The target was a DUF2442 domain-containing protein from Bacillota: MNRRYLTSVTPLPDHVLQVDFVSGSQLLLDMKPYLDKIRFRPLADTRIWNSAVTNGIFVRFGDVELSHDEILSMAEQEH

The starting binder was a nanobody (VHH) of 113 residues: DVQLQASGGGSVQAGGSLRLSCVASQNISKLIAMGWYRQVPGSQRERVALIGKSSIIIAGSVEGRFTISRDNAKNSIYLQMNNLKPEDSAVYYCRAFLSGSYWGQGTQVTVSS

The predicted pose of the binder on its target:
Amino acid sequence: MNRRYLTSVTPLPDHVLQVDFVSGSQLLLDMKPYLDKIRFRPLADTRIWNSAVTNGIFVRFGDVELSHDEILSMAEQEH
Amino acid sequence: DVQLQASGGGSVQAGGSLRLSCVASQNISKLIAMGWYRQVPGSQRERVALIGKSSIIIAGSVEGRFTISRDNAKNSIYLQMNNLKPEDSAVYYCRAFLSGSYWGQGTQVTVSS
Repeated sequence: MNRRYLTSVTPLPDHVLQVDFVSGSQLLLDMKPYLDKIRFRPLADTRIWNSAVTNGIFVRFGDVELSHDEILSMAEQEH
Repeated sequence: DVQLQASGGGSVQAGGSLRLSCVASQNISKLIAMGWYRQVPGSQRERVALIGKSSIIIAGSVEGRFTISRDNAKNSIYLQMNNLKPEDSAVYYCRAFLSGSYWGQGTQVTVSS
């Protein structure tokens, strides 16, 4: 059984993702820098971007997955 | 902290229009996004429309009927609601995103058939 890290995610305009953690912490993650990466390029489609969901473990945008470790790594790069 | 004051709710007949306003306590040009959610009793708040610095998200159920706009000089956003339907009846909440998110007080919209 995988540990749950996330309670919810919210895709915002301009490719900003709000991530809510089980701890109660919130993060606003700017994903624009990653849209030119092959793995994340599909997120440029607003329909795929707006389909963001979480099962508590990772975030899924259609066929694109964003792991907990990737979220933390992206957040560190912004600072 | 961002304080938000929503207004403009009321009762209208189906097919009517309303315009909601939300005034922020600080410069909205610094915010990541602002927008509107709505809630029917017993349900979770659902996203209606969000406006960011350069783009907009709008729910499919209201696309073509609702328009979100922003006036930086007045630190306000607006939701123009046209061709209202009974299923649009809800409490509408303004929400702002900065380092976290902030909610305003709700304003009731009631659409009678």

The site joined a target loop residue, D14, to neighbouring strands. Binder K53, S54 and S55 in CDR2 hydrogen-bonded to D14, while binder A33, L50 and I57 gathered around target P13. In CDR1, I32 lay against target V16 and L28; in CDR3, F97 rested on target L12 and Q18; and framework R47 bonded to the backbone of target P11.

Residues are numbered sequentially along each chain, not by an antibody scheme. All structures and changes in binding came from computation, not experiment. Each variant was built on the best design so far, called the template, and carried two mutations, so its outcome belonged to the pair.

## Variant 1

In simulations of the complex, the variant with L50->Y and L98->P was predicted to bind far less favorably than the template. L50 in CDR2 had rested on target P13, and L98 in CDR3 had only grazed target L28. The variant could not be placed reliably, so its contacts were unknown. Tyrosine may have crowded P13, or proline, which restricts the backbone, may have distorted CDR3.

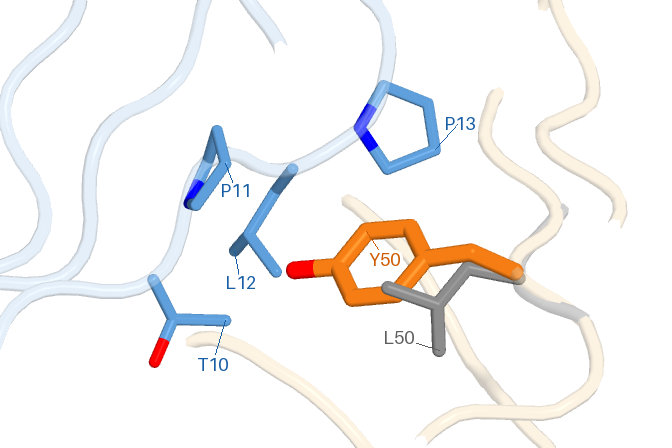
L50->Y is laid onto the earlier pose near target T10, P11, L12 and P13, with the old side chain gray, the new one orange and target residues blue. These views use one predicted model apiece and draw its polar contacts as dashes; the text counts only contacts that most of the models share.

## Variant 2

With G52->F and F97->W, the interface was predicted to bind worse. G52 in CDR2 had made glancing contact with target P13 and D14, while F97 had covered target L12 and Q18. No dependable pose emerged. Both mutations added bulk, and the larger rigid rings may have been hard to accommodate.

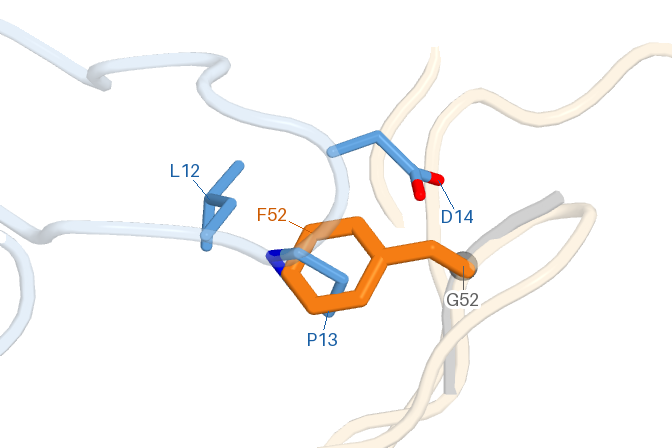
G52->F is overlaid on the earlier pose beside target L12, P13 and D14.

## Variant 3

After F97->L and S99->Q, the binder was expected to bind much more loosely. Within CDR3, the ring that met target L12 and Q18 gave way to a smaller branched side chain, and a serine that skimmed target Q26 and L28 became a longer amide. Loss of aromatic packing was a plausible cause, although the new arrangement was uncertain.

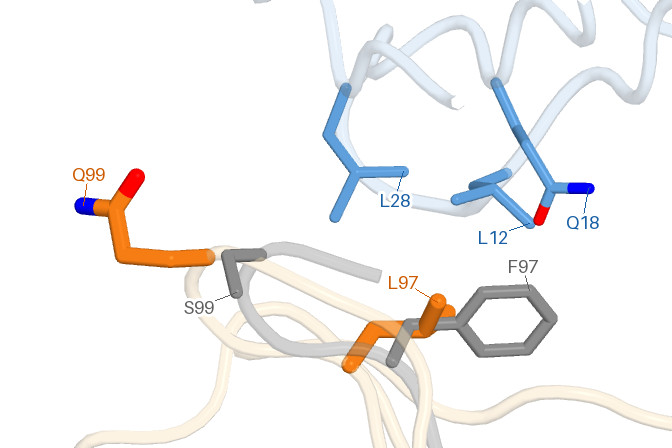
F97->L and S99->Q are shown with target L12, Q18 and L28.

## Variant 4

The binder bearing S55->V and G100->M was modelled as holding the target far more loosely. S55 had hydrogen-bonded to target D14 through both backbone and side chain, whereas G100 in CDR3 had scarcely reached target Q26. No clear pose was found. Valine lacks serine's hydroxyl, which probably weakened the hold on D14, though replacing a flexible glycine could also have mattered.

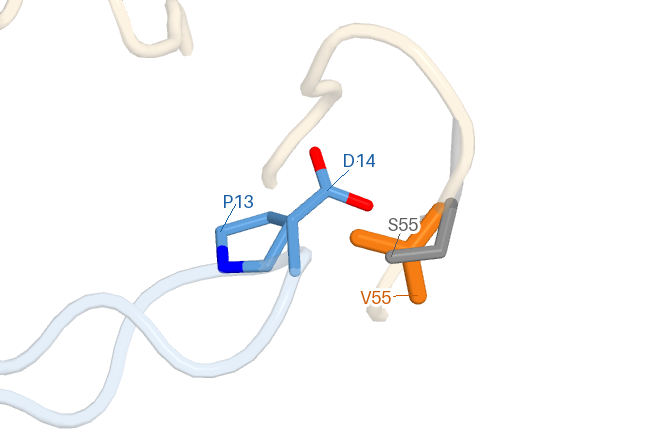
S55->V is superimposed on the earlier pose next to target P13 and D14.

## Variant 5

Introducing L50->Y and S54->K lowered the predicted affinity. Both mutations fell in CDR2, where L50 had met target P13 and S54 had bonded to target D14. Lysine can pair with aspartate, but its long side chain may be a poor substitute for a short hydrogen-bonding one. The modelled pose was too uncertain to test that idea.

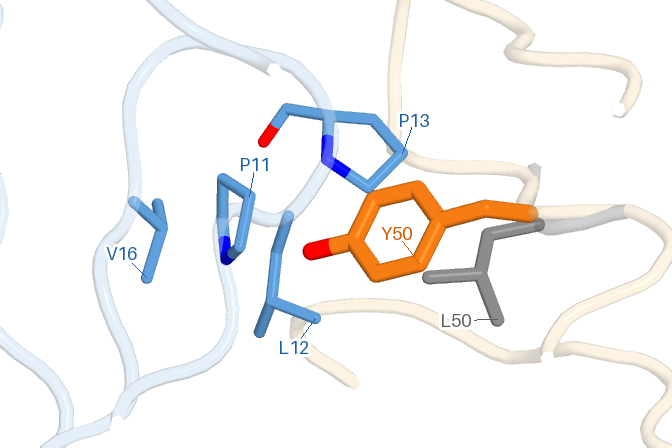
L50->Y is laid onto the earlier pose among target P11, L12, P13 and V16.

## Variant 6

Carrying G52->F and L98->G, the modelled complex appeared less stable than the template. The original contacts had been light, G52 with target P13 and D14, and L98 with target L28. The variant had no reliable placement, and these contacts explained little, though a ring at position 52 had again accompanied a decline.

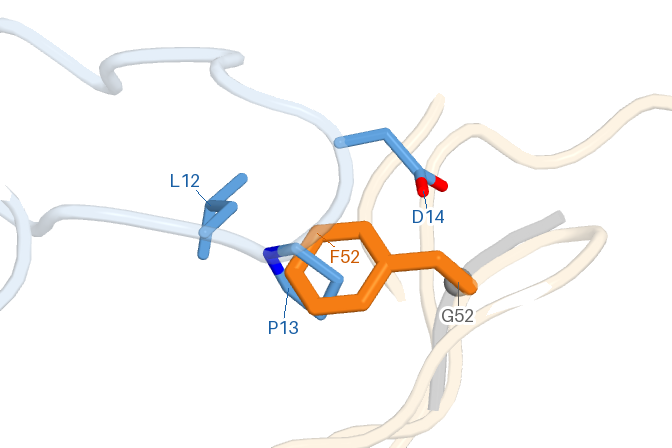
G52->F is set on the earlier pose with target L12, P13 and D14.

## Variant 7

In simulations, the variant with G52->L and I56->T was predicted to bind more favorably than the template. L52 now packed against target P13, which glycine had only brushed, and a nonpolar side chain plausibly suited the proline ring. Position 56, also in CDR2, made no lasting target contact before or after.

The pose also shifted. Binder I32 gained packing with target D30 and binder S55 with P13, while binder R47 exchanged its bond to the P11 backbone for one to target Q18. Binder L50 left P13, and binder K53 lost its backbone bond to D14. The gain may have reflected this whole rearrangement. Both mutations were carried forward.

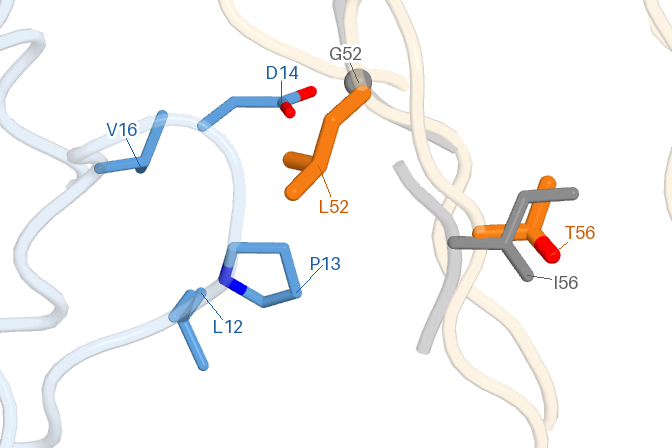
G52->L and I56->T are shown near target L12, P13, D14 and V16, with the old binder laid onto the new pose.

## Variant 8

For the variant with I32->E and F97->R, predicted binding was far worse. In the new template, I32 lay against target V16, L28 and D30, and F97 also rested on L28. No trustworthy pose was obtained. Charged groups are costly to bury against valine and leucine, and the glutamate may also have been repelled by D30.

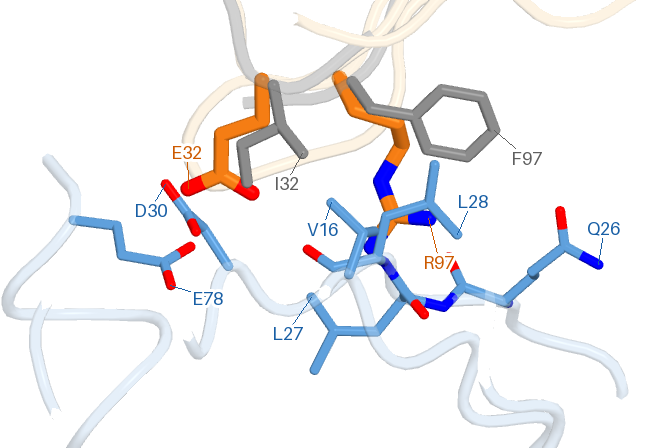
I32->E and F97->R are overlaid on the earlier pose with target V16, Q26, L27, L28, D30 and E78.

## Variant 9

After L98->K and G100->L, the binder was predicted to bind tighter. L98 had leaned on target H79, whereas K98 only grazed target L28, and neither residue at position 100 held a steady contact. These contacts did not account for the gain. The variant became the template, retaining L52 and T56.

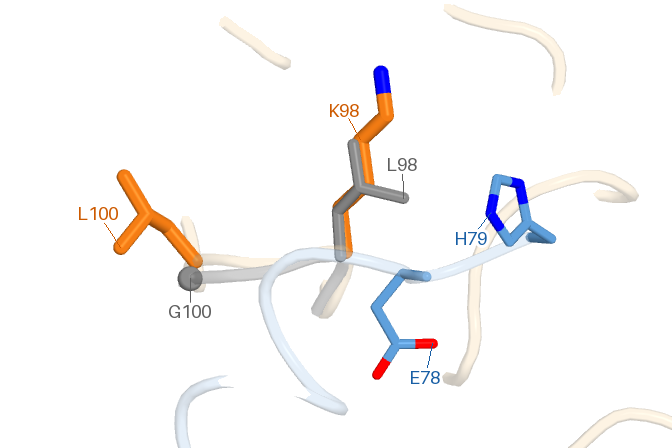
L98->K and G100->L are shown with target E78 and H79.

## Variant 10

With I32->P and R95->M, the binder was computed to hold the target much more loosely. I32 had contacted target V16, L28, D30 and E78, and R95 in CDR3 had hydrogen-bonded to target Q26. The new pose was unresolved. Proline could have bent CDR1 away from its patch, and methionine could not donate arginine's side-chain hydrogen bond.

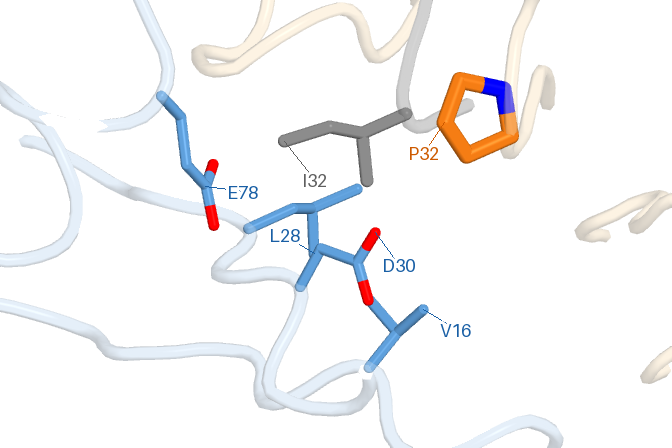
I32->P is shown beside target V16, L28, D30 and E78.

## Variant 11

Introducing S54->R and F97->D sharply lowered the predicted affinity. S54 had bonded to target D14, and F97 had covered target L28. No convincing pose remained. Arginine may have been too long for the serine's place despite its complementary charge, while aspartate offered little nonpolar surface to the leucine.

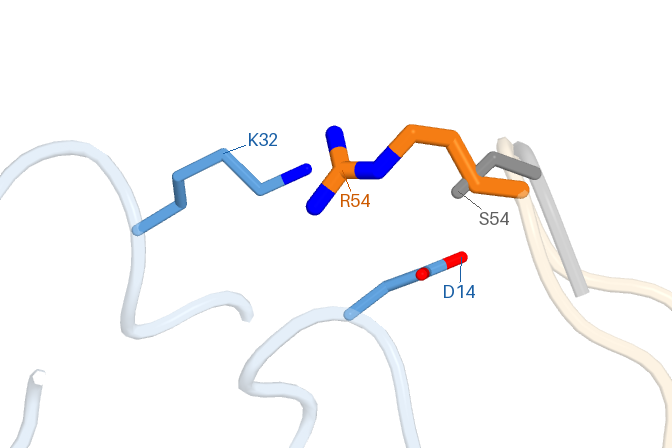
S54->R is laid onto the earlier pose near target D14 and K32.

## Variant 12

Carrying F97->E and S99->Q, the computed complex appeared less stable than the template. E97 kept the packing on target L28 and added a hydrogen bond to its backbone. S99 had only skimmed target L27, A75 and E78, whereas Q99 bonded to the backbone of target E76 and lay against E78. Binder R95 gained a bond to the target Q26 backbone and packing on L28, but binder I32 lost its contact with L28. The added bonds apparently did not repay that loss or the cost of taking polar groups out of water.

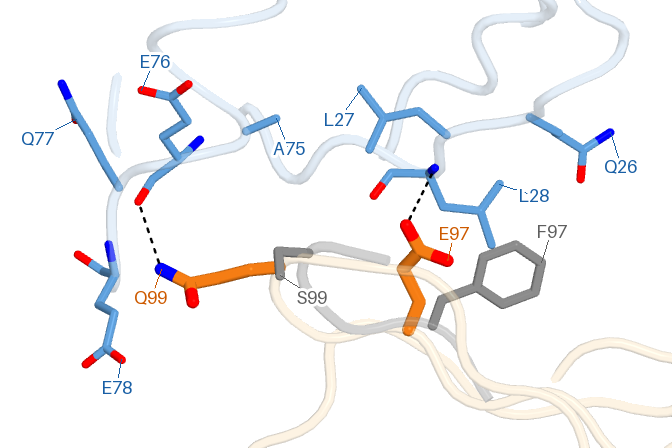
F97->E and S99->Q are shown with target Q26, L27, L28 and A75 through E78.

## Variant 13

In simulations, the variant with L52->Y and S54->F was computed to bind far less favorably than the template. L52 had rested on target P13 and D14; Y52 packed against P13 and V16 and bonded to the P13 backbone. F54, however, hardly reached D14, to which serine had hydrogen-bonded. Binder I32 also lost target V16, and binder S55 lost its packing on P13. The rings seemed to disrupt more than the tyrosine's new contacts could restore.

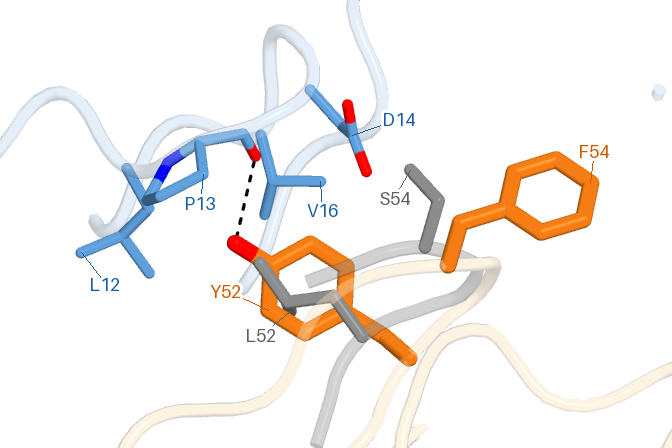
L52->Y and S54->F are shown against target L12, P13, D14 and V16.

## Variant 14

With L52->S and S54->E, the interface was predicted to bind far worse. Serine removed most of the side chain that had covered target P13 and D14, and glutamate put a negative charge where S54 had bonded to the acidic D14. Lost packing and repulsion were both plausible, but no reliable pose was available to distinguish them.

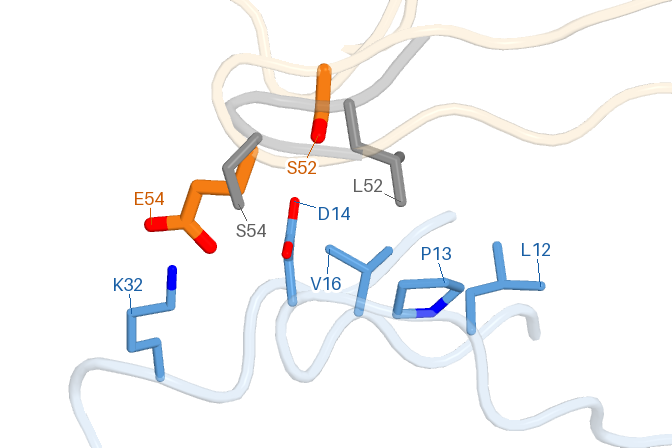
L52->S and S54->E are overlaid on the earlier pose with target L12, P13, D14, V16 and K32.

## Variant 15

After L31->F and S101->G, the binder was expected to bind tighter. Position 31 in CDR1 had no persistent target contact in either form, and position 101 in CDR3 continued to brush target Q26. The gains lay elsewhere: binder I32 reached target L29, binder F97 met Q26, and binder S99 formed a backbone-to-backbone hydrogen bond with target L28. The mutations may have acted indirectly, letting the loops settle against the strand. Both entered the template.

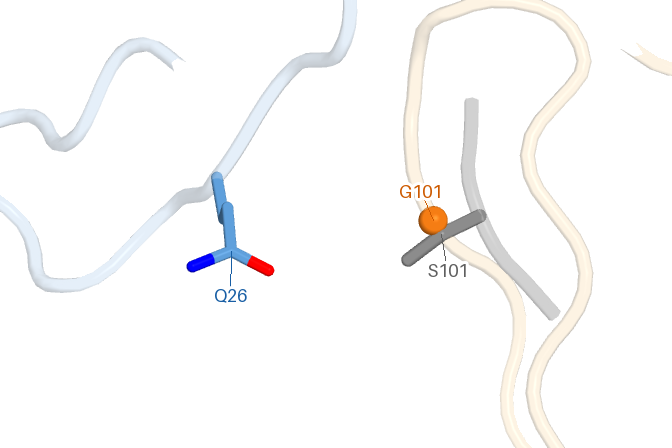
S101->G is shown next to target Q26.

## Variant 16

The binder bearing R95->E and F97->L was modelled as holding the target far more loosely. R95 had both bonded to and packed against target Q26, and F97 had spanned target Q26 and L28. The variant's position could not be established. Reversing one residue's charge and removing the other's ring may have undermined the hold of CDR3 on this strand.

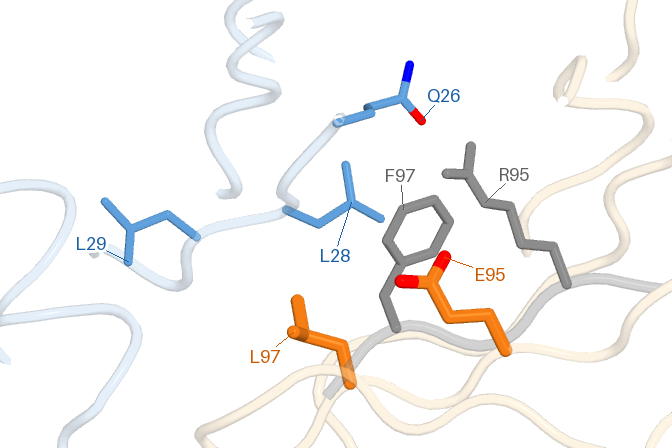
R95->E and F97->L are shown with target Q26, L28 and L29.

## The final design and its interface

The best design overall was variant 15: DVQLQASGGGSVQAGGSLRLSCVASQNISKFIAMGWYRQVPGSQRERVALILKSSTIIAGSVEGRFTISRDNAKNSIYLQMNNLKPEDSAVYYCRAFKSLGYWGQGTQVTVSS

It carried L31->F, G52->L, I56->T, L98->K, G100->L and S101->G. Its interface was modelled with confidence, and its predicted binding was far better than that of the starting nanobody.

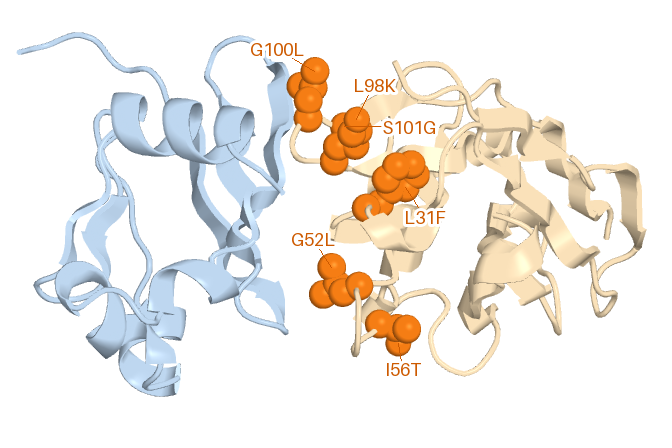
The whole final complex is shown with the target pale blue, the binder pale orange and the side chains that differ from the start as orange spheres.

Around target P13 and D14, the predictions favored small hydrogen-bonding residues flanked by aliphatic ones. Binder S54 and S55 bonded to D14, L52 covered P13 and D14, and I57 lay on target L12 and P13. Framework R47 supplied a hydrogen bond to target Q18.

Along the strand containing target L28, they favored nonpolar packing bordered by polar contacts. Binder I32 offered a branched hydrophobic side chain to target V16, L28, L29 and D30, F97 laid an aromatic ring over Q26 and L28, and R95 reached Q26 with a long hydrogen-bond donor. Binder S99 bonded to the L28 backbone and target E78 while touching A75, and binder L100 rested on target L27. Each improving pair included a position with no steady contact at the time, suggesting that the margins of the interface were worth varying.

Although no mutation was tested alone, the predictions argued against bulky or charged replacements for binder S54, loss of the S55 hydroxyl, aromatic residues or serine at 52, tyrosine at 50, and glutamate or proline at 32. Every pair that replaced R95, F97 or S99 also fared worse. The favored binder kept short serines on target D14, a leucine on P13, and hydrophobic side chains over L28.